Nanobody variants against UPF0235 protein DEALK_10200

Target sequence: MSQAYVNFRVQPGAKKTEAVGFYAGSIKIKVAAVPEKGAANAALIEYLSRELGLPKDAIQIIRGHFGRNKSVAFEGLTPEEVKRRLIP

Starting nanobody, numbered sequentially along the chain: QVQLVESGGGLVQAGGSLRLSCAASGFTRRINEMHWYRQAPGKEREWVAAIVVVDGTTHYADSVKGRFTISRDNAKNTVYLQMNSLKPEDTAVYYCNVMVRKDDDDYEEYWGQGTQVTVSA

A model of the two together, with the target as the first chain:
């Protein structure tokens, strides 16, 4: 019922999308280069959905839609579970 | 110069309503996102609601869904938070936060001074 909020630092221009560690209290994710803003956010959500085993509609970017620092809401996992699954 | 001025806070009994306003002035670039945050005594600041300016999409924290509504007056660069069915646990200082795109990768954010909301039992 409650949402989990996790902060991400997104780095564009990577060859593949992957979580790479913690950065200033955020999870740093390298994102494969995409030329359009909506495509980058969609690629991030697709990656998170696949890595966490959550449907895409359980994952919402709530802050930082156009910036590298993003806040994402997750349903069905705690913040600790999200962090552990992305950075084991 | 950029200013964010919150208003509409006050004392209200549980079950009551308040409408907060945040007037944004002095921005030379388009505002991308507007948010409300709150901070209760002894707690960390928590996110409450967001509106994405370009398409009007809204998001809410679970604790306020169905009770609070964020909206925006496009002509005035003013964001509102309609708070209904208020509970004592909604007592906090409410902050306006505005995000302006700096470039393709970054944004600037601005914070208001806050307005106190007190909900008595």
């Amino acid at each position: 019922m409650s949402q989990a909020y996790v902060n991400f630092r997104v780095q564009p221009g990577a060859k593949k999308t992957e979580a790479v560690g913690f950065y200033a209290g955020s999870i740093k994710i390298k994102v494969a280069a995409v030329p359009e803003k909506g495509a980058a956010n969609a690629a991030l959500i697709e990656y998170l959905s696949r890595e966490l085993g959550l449907p895409k509609d359980a994952i919402q970017i709530i802050r930082g839609h156009f910036g590298r620092n993003k806040s994402v809401a997750f349903e069905g996992l705690t913040p600790e579970e999200v962090k552990r699954r992305l950075i084991p | 110069q950029v200013q964010l001025v919150e208003s509409g806070g006050g004392l209200v009994q549980a079950g009551g309503s308040l409408r907060l306003s945040c007037a944004a002035s002095g921005f030379t670039r388009r505002i991308n996102e507007m948010h409300w945050y709150r901070q209760a005594p002894g707690k960390e600041r928590e996110w409450v609601a967001a509106i994405v300016v370009v398409d009007g999409t809204t998001h809410y924290a679970d604790s306020v869904k169905g009770r609070f509504t964020i909206s925006r007056d496009n002509a005035k660069n003013t964001v509102y938070l309609q708070m209904n069915s208020l509970k004592p646990e909604d007592t906090a200082v409410y902050y306006c936060n505005v995000m302006v795109r700096k470039d393709d990768d970054d944004y600037e954010e601005y914070w208001g001074q806050g307005t106190q909301v007190t909900v008595s039992a």

Nothing here has been measured: every structure and every effect on binding comes from computational prediction.

Problem: The nanobody's Asn97, in CDR3, hydrogen-bonds to the target's Arg63. Compared with the starting design, does N97G improve predicted binding?

Solution: No, predicted binding declines, and the variant has no reliable docked position. Glycine has no side chain to offer the arginine and may also loosen the base of the loop. The starting design remains the current lead.

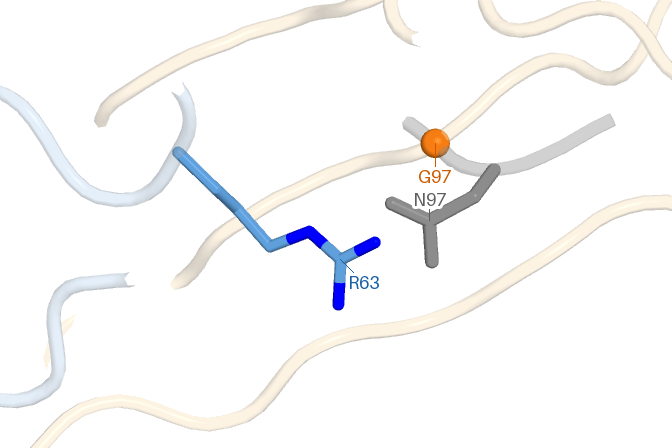
N97G beside the target's Arg63, with the old side chain in gray, the new one in orange and target residues in blue. Only one of the repeated predictions is pictured each time, with dashes for its possible hydrogen bonds; the text counts only contacts that most of the models share.

Problem: N97K replaces that same partner of the target's Arg63 with lysine. Is predicted binding enhanced?

Solution: No, it is diminished, and the placement is again uncertain. Lysine probably brings its positive charge too near the arginine's. Asn97 stays.

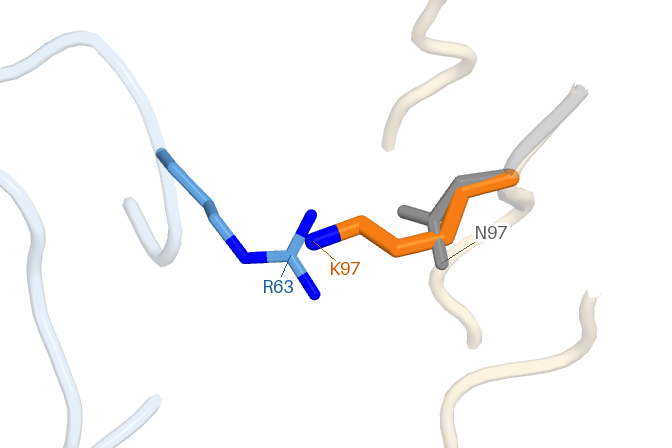
N97K, overlaid on the earlier pose, with the target's Arg63.

Problem: Glu33, in the nanobody's CDR1, rests against the target's Arg63 and His65, hydrogen-bonding to His65 and to the backbone of Gly64 and His65. How does predicted binding shift, if at all, with E33P?

Solution: It shifts downward, with no convincing complex. Proline cannot accept hydrogen bonds as a carboxylate does, and its ring may distort the nanobody's backbone. The mutation is dropped.

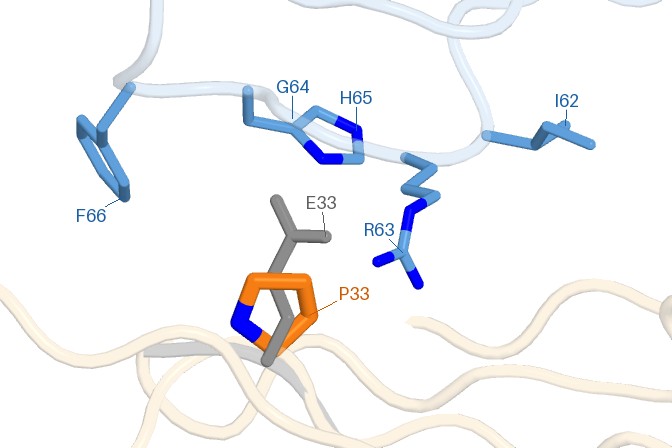
E33P, overlaid on the earlier pose, with target residues Ile62 to Phe66.

Problem: E33I+D105T changes that glutamate along with CDR3's Asp105, which lies against the target's Arg68. Would it be predicted to bind more weakly or more strongly than the current lead?

Solution: More weakly, most likely, and its docking is unresolved. Two acids leave a site rich in arginine, a plausible cost, though their shares cannot be separated. The lead is unchanged.

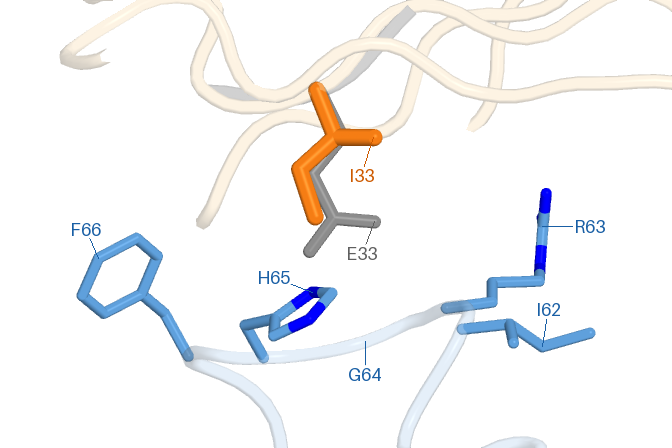
E33I, overlaid on the earlier pose, with target residues Ile62 to Phe66.

Problem: The nanobody's Asp106, in CDR3, has no consistent contact with the target. Would D106E be a stronger or a weaker candidate?

Solution: Stronger, the prediction suggests, and it becomes the current lead. Glu106 has no consistent contact either, but elsewhere the nanobody's His59 gains a hydrogen bond to the backbone of target Ile61, the backbone of its Asp62 bonds to target Gln3, and its Tyr107 meets target Phe66. The benefit may be indirect, since no contact at the mutated position explains it.

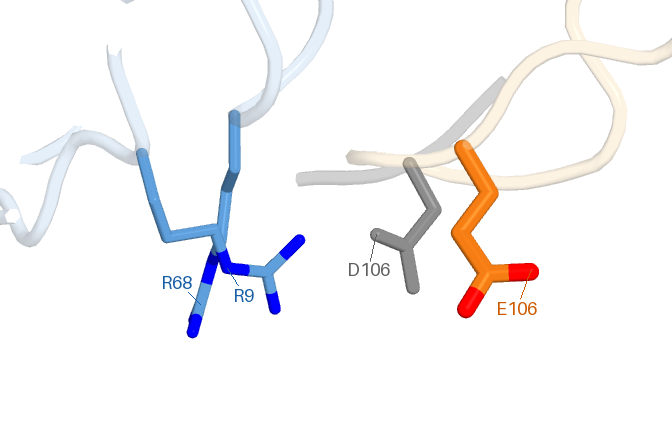
D106E with the target's Arg9 and Arg68.

Problem: The lead's Glu33 hydrogen-bonds to the target's Gly64 and His65, while Tyr107 in CDR3 lies on target Gly64 and Phe66 and bonds to the latter's backbone. Suppose E33I+Y107D were present. Would the nanobody be predicted to become a poorer binder?

Solution: Yes, a far poorer one, lacking a dependable pose. Isoleucine cannot make the glutamate's bonds, and aspartate cannot cover the surface that an aromatic ring does. Either loss could be responsible, and neither mutation is kept.

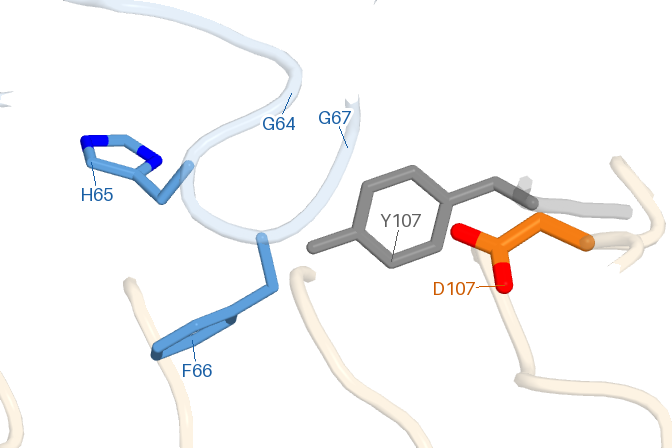
Y107D, overlaid on the earlier pose, with target residues Gly64 to Gly67.

Problem: In CDR3, Met99 presses against the target's Arg63, and Arg101 only grazes the target's Phe66. Does M99E+R101Q improve predicted binding over the current lead?

Solution: No, it declines sharply, and no clear binding mode emerges. An acid near arginine sounds attractive, but position 99 may need to supply nonpolar contact instead. R101Q could also contribute. The lead stands.

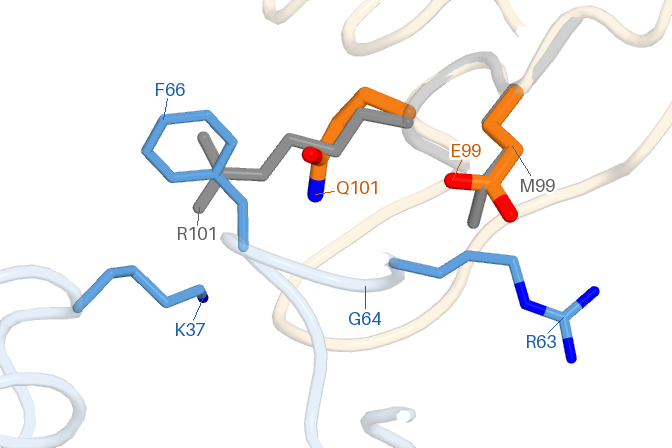
M99E+R101Q, overlaid on the earlier pose, with the target's Lys37, Arg63, Gly64 and Phe66.

Problem: His35 in CDR1 touches the target's Arg63, while His59 in CDR2 touches target Ile62 and bonds to the backbone of target Ile61. Is predicted binding enhanced by H35W+H59M?

Solution: No, it is greatly diminished, and the docking is uncertain. Bulky tryptophan may crowd the space around Arg63, though the methionine's effect is not isolated. Both mutations are discarded.

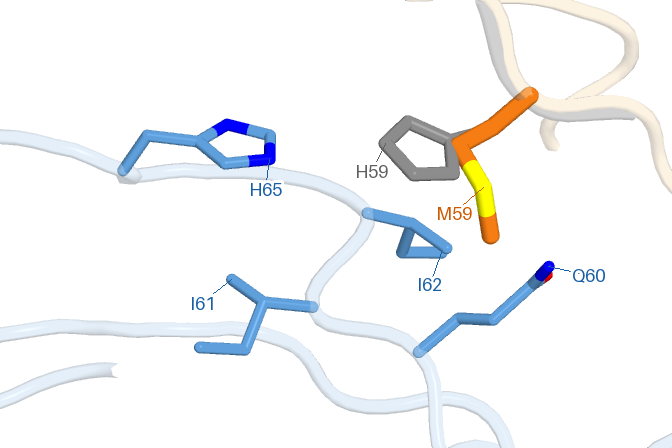
H59M, overlaid on the earlier pose, with the target's Gln60, Ile61, Ile62 and His65.

Problem: E33G+R101D replaces the nanobody's hydrogen-bonding partner for target Gly64 and His65, plus the arginine that brushes target Phe66. How does predicted binding shift?

Solution: It shifts steeply downward, with no trustworthy placement. As with proline and isoleucine at 33, the missing carboxylate is a likely cause, although the charge reversal at 101 may add to it. The lead keeps both residues.

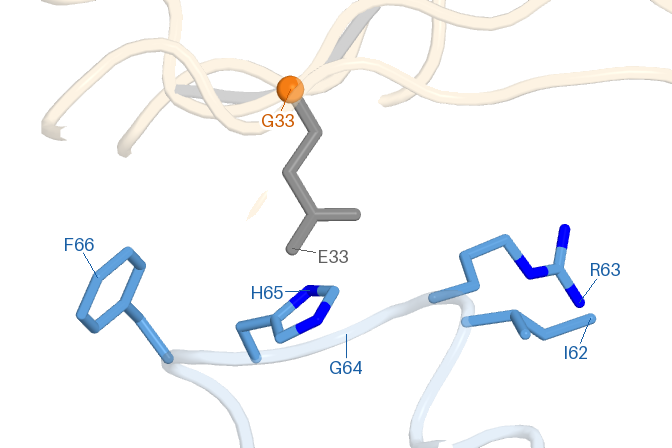
E33G, overlaid on the earlier pose, with target residues Ile62 to Phe66.

Problem: The lead's Asp105 holds the target's Arg68 through packing, a salt bridge and a backbone-to-backbone hydrogen bond. Glu109, also in CDR3, forms a salt bridge with target Arg63. Would D105N+E109F be predicted to bind more weakly or more strongly?

Solution: Much more weakly, most likely, and without a settled pose. Neither replacement is charged, so both arginines lose an ionic partner, which probably explains the drop. The pair is not carried forward.

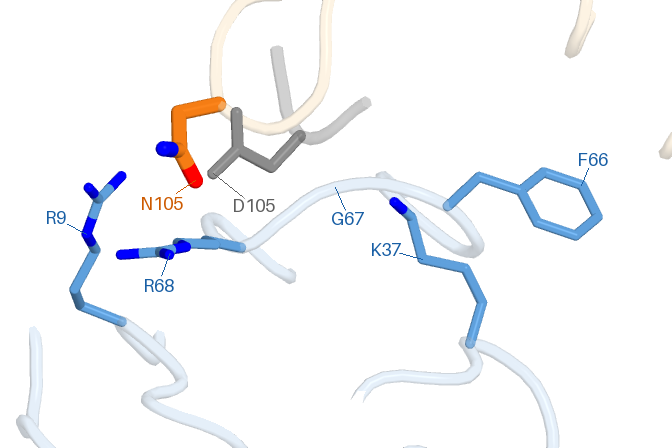
D105N, overlaid on the earlier pose, with the target's Arg9, Lys37, Phe66, Gly67 and Arg68.

Problem: Val52, in the nanobody's CDR2, sits against the target's His65. Would V52L be a stronger or a weaker candidate?

Solution: Stronger, by prediction, and it becomes the current lead. Leu52 still meets His65, and its longer nonpolar side chain may fit the ring better. The nanobody's Asn97 regains its hydrogen bond to target Arg63, absent in the previous lead, while Glu33 gives up its bond to the His65 side chain.

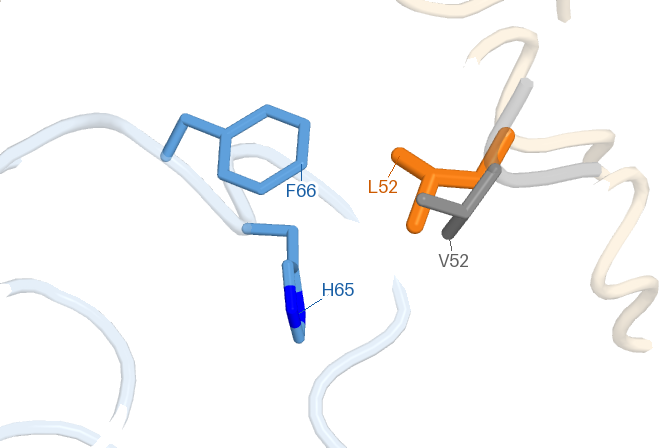
V52L with the target's His65 and Phe66.

Problem: The lead's His59 touches the target's Gln60 and Ile62 and bonds to the backbone of Ile61, while its Met99 lies on target Arg63. Suppose H59L+M99L were present. Would predicted binding be poorer?

Solution: No, better, and this variant takes over as the current lead. Leu59 keeps only the Ile62 contact, and Leu99 stays on Arg63. The nanobody's Glu33 recovers its His65 bond and shifts its packing from Arg63 to Gly64, while its Tyr107 leaves target Phe66 and bonds to the backbone of target Asn69. Leucine plausibly suits both the isoleucine and the arginine's hydrocarbon stem, but neither mutation can be credited alone.

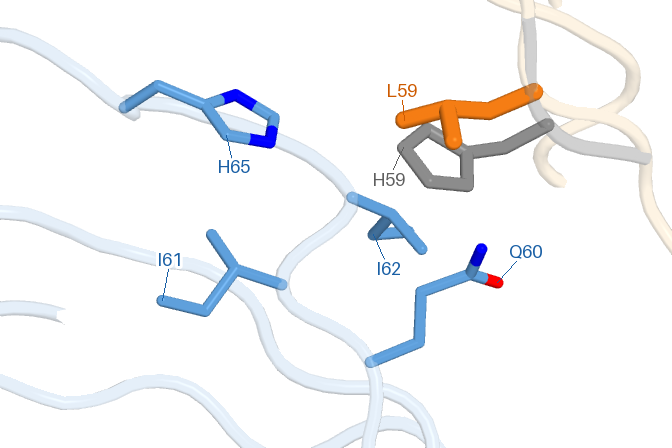
H59L with the target's Gln60, Ile61, Ile62 and His65.

Problem: The nanobody's Asp105 still has its packing, salt bridge and backbone bond with the target's Arg68. Does D105W improve predicted binding over the current lead?

Solution: No, it declines. Trp105 keeps the backbone bond and spreads over the target's Pro12, Lys37, Ala40 and Arg68, but the salt bridge is gone. The nanobody's Glu33 also loses its packing on target Gly64, and its Val54 leaves target Phe66. Charge pairing seems to be worth more here than broader contact, so Asp105 stays.

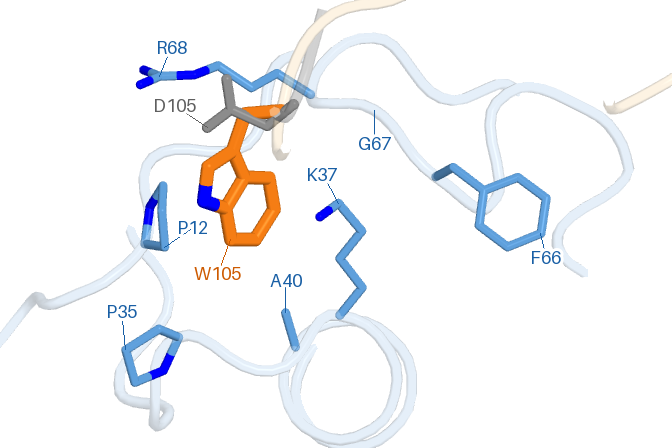
D105W with the target's Pro12, Pro35, Lys37, Ala40, Phe66, Gly67 and Arg68.

Problem: The lead's Leu59 and Leu99 rest on the target's Ile62 and Arg63, respectively. Is predicted binding enhanced by L59S+L99S?

Solution: No, it is much diminished, with no credible docking. Small polar serines probably leave gaps where the leucines supply nonpolar contact, though which matters more is unknown. Both leucines are retained.

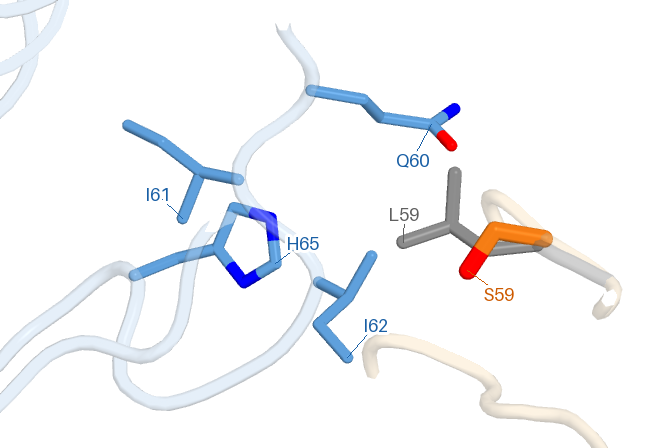
L59S, overlaid on the earlier pose, with the target's Gln60, Ile61, Ile62 and His65.

Problem: In the current lead, Leu99 touches the target's Arg63, and Glu106 now forms a salt bridge with the target's Arg9. How does predicted binding shift with L99I+E106Q?

Solution: It shifts far downward, and the pose becomes uncertain. Glutamine lacks the charge to pair with Arg9, and isoleucine, branching nearer the backbone, may fit poorly where methionine and leucine are accommodated. Either could be the cause, and the lead is unchanged.

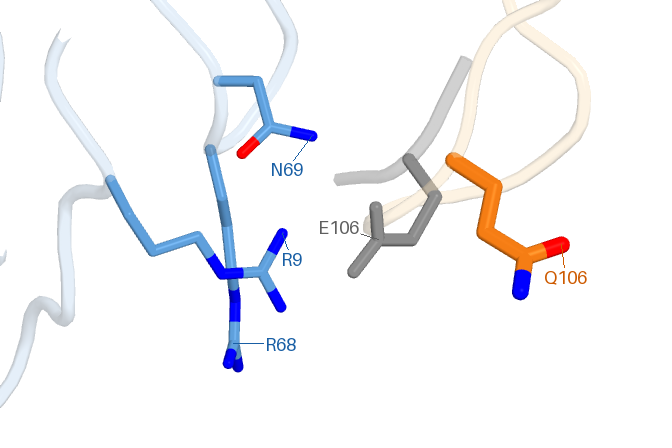
E106Q with the target's Arg9, Arg68 and Asn69.

Problem: Asn32 in CDR1 makes only glancing contact with the target's Phe66, and the nanobody's Asn97 hydrogen-bonds to target Arg63. Would N32L+N97D be predicted to bind more weakly or more strongly?

Solution: More strongly, most likely, and both mutations enter the lead. Leu32 settles against Phe66, and Asp97 forms a salt bridge with Arg63. An acid at 97 is consistent with the poorer predictions for glycine and lysine there, but the gain may equally come from the new nonpolar contact.

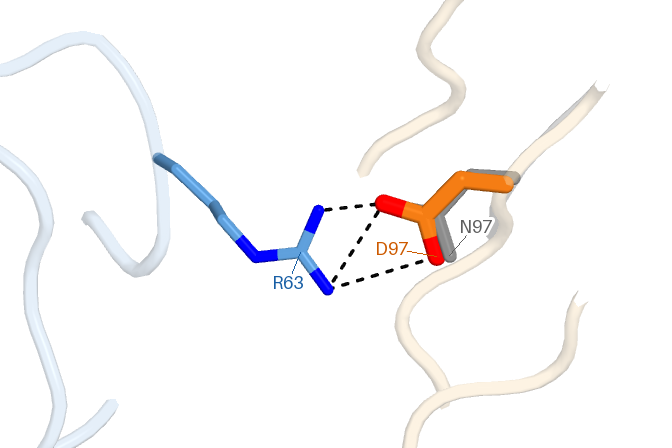
N97D with the target's Arg63.

The best design overall carries N32L+V52L+H59L+N97D+M99L+D106E. It is predicted to bind far better than the starting nanobody, with moderate confidence in the modelled interface.

Its sequence: QVQLVESGGGLVQAGGSLRLSCAASGFTRRILEMHWYRQAPGKEREWVAAILVVDGTTLYADSVKGRFTISRDNAKNTVYLQMNSLKPEDTAVYYCDVLVRKDDDEYEEYWGQGTQVTVSA

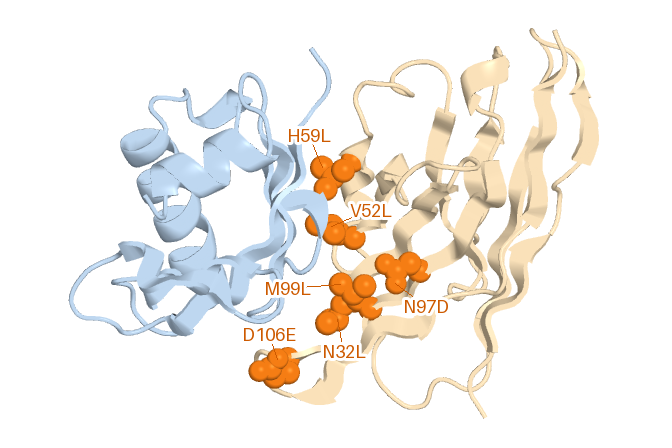
The final complex, with the target in pale blue, the nanobody in pale orange and side chains that differ from the start as orange spheres.

The predictions favor acidic partners for this target's arginines. Target Arg63 is central: the nanobody's Asp97 and Glu109 form salt bridges with it, framework Tyr37 adds a hydrogen bond, and His35 and Leu99 lie against it. In CDR3, Asp105 pairs with target Arg68 and Glu106 with target Arg9. The nanobody's Glu33 supplies a carboxylate for hydrogen bonds to target Gly64 and His65.

Around these polar contacts, the predictions favor medium-sized nonpolar side chains: the nanobody's Leu32 and Val54 on target Phe66, Leu52 on target His65, and Leu59 on target Ile62. Aromatic rings add coverage, with framework Trp47 on target Tyr5 and Ile62, and Tyr107 on target Gly64, Gly67 and Asn69.

The predictions argue against removing the carboxylate at nanobody position 33, placing glycine or lysine at 97, or trading the acid at 105 for bulk. On the weaker evidence of paired mutations, they also discourage neutralizing 106 or 109, enlarging 35, losing the ring at 107, shrinking 59 to serine, and putting a polar or beta-branched residue at 99.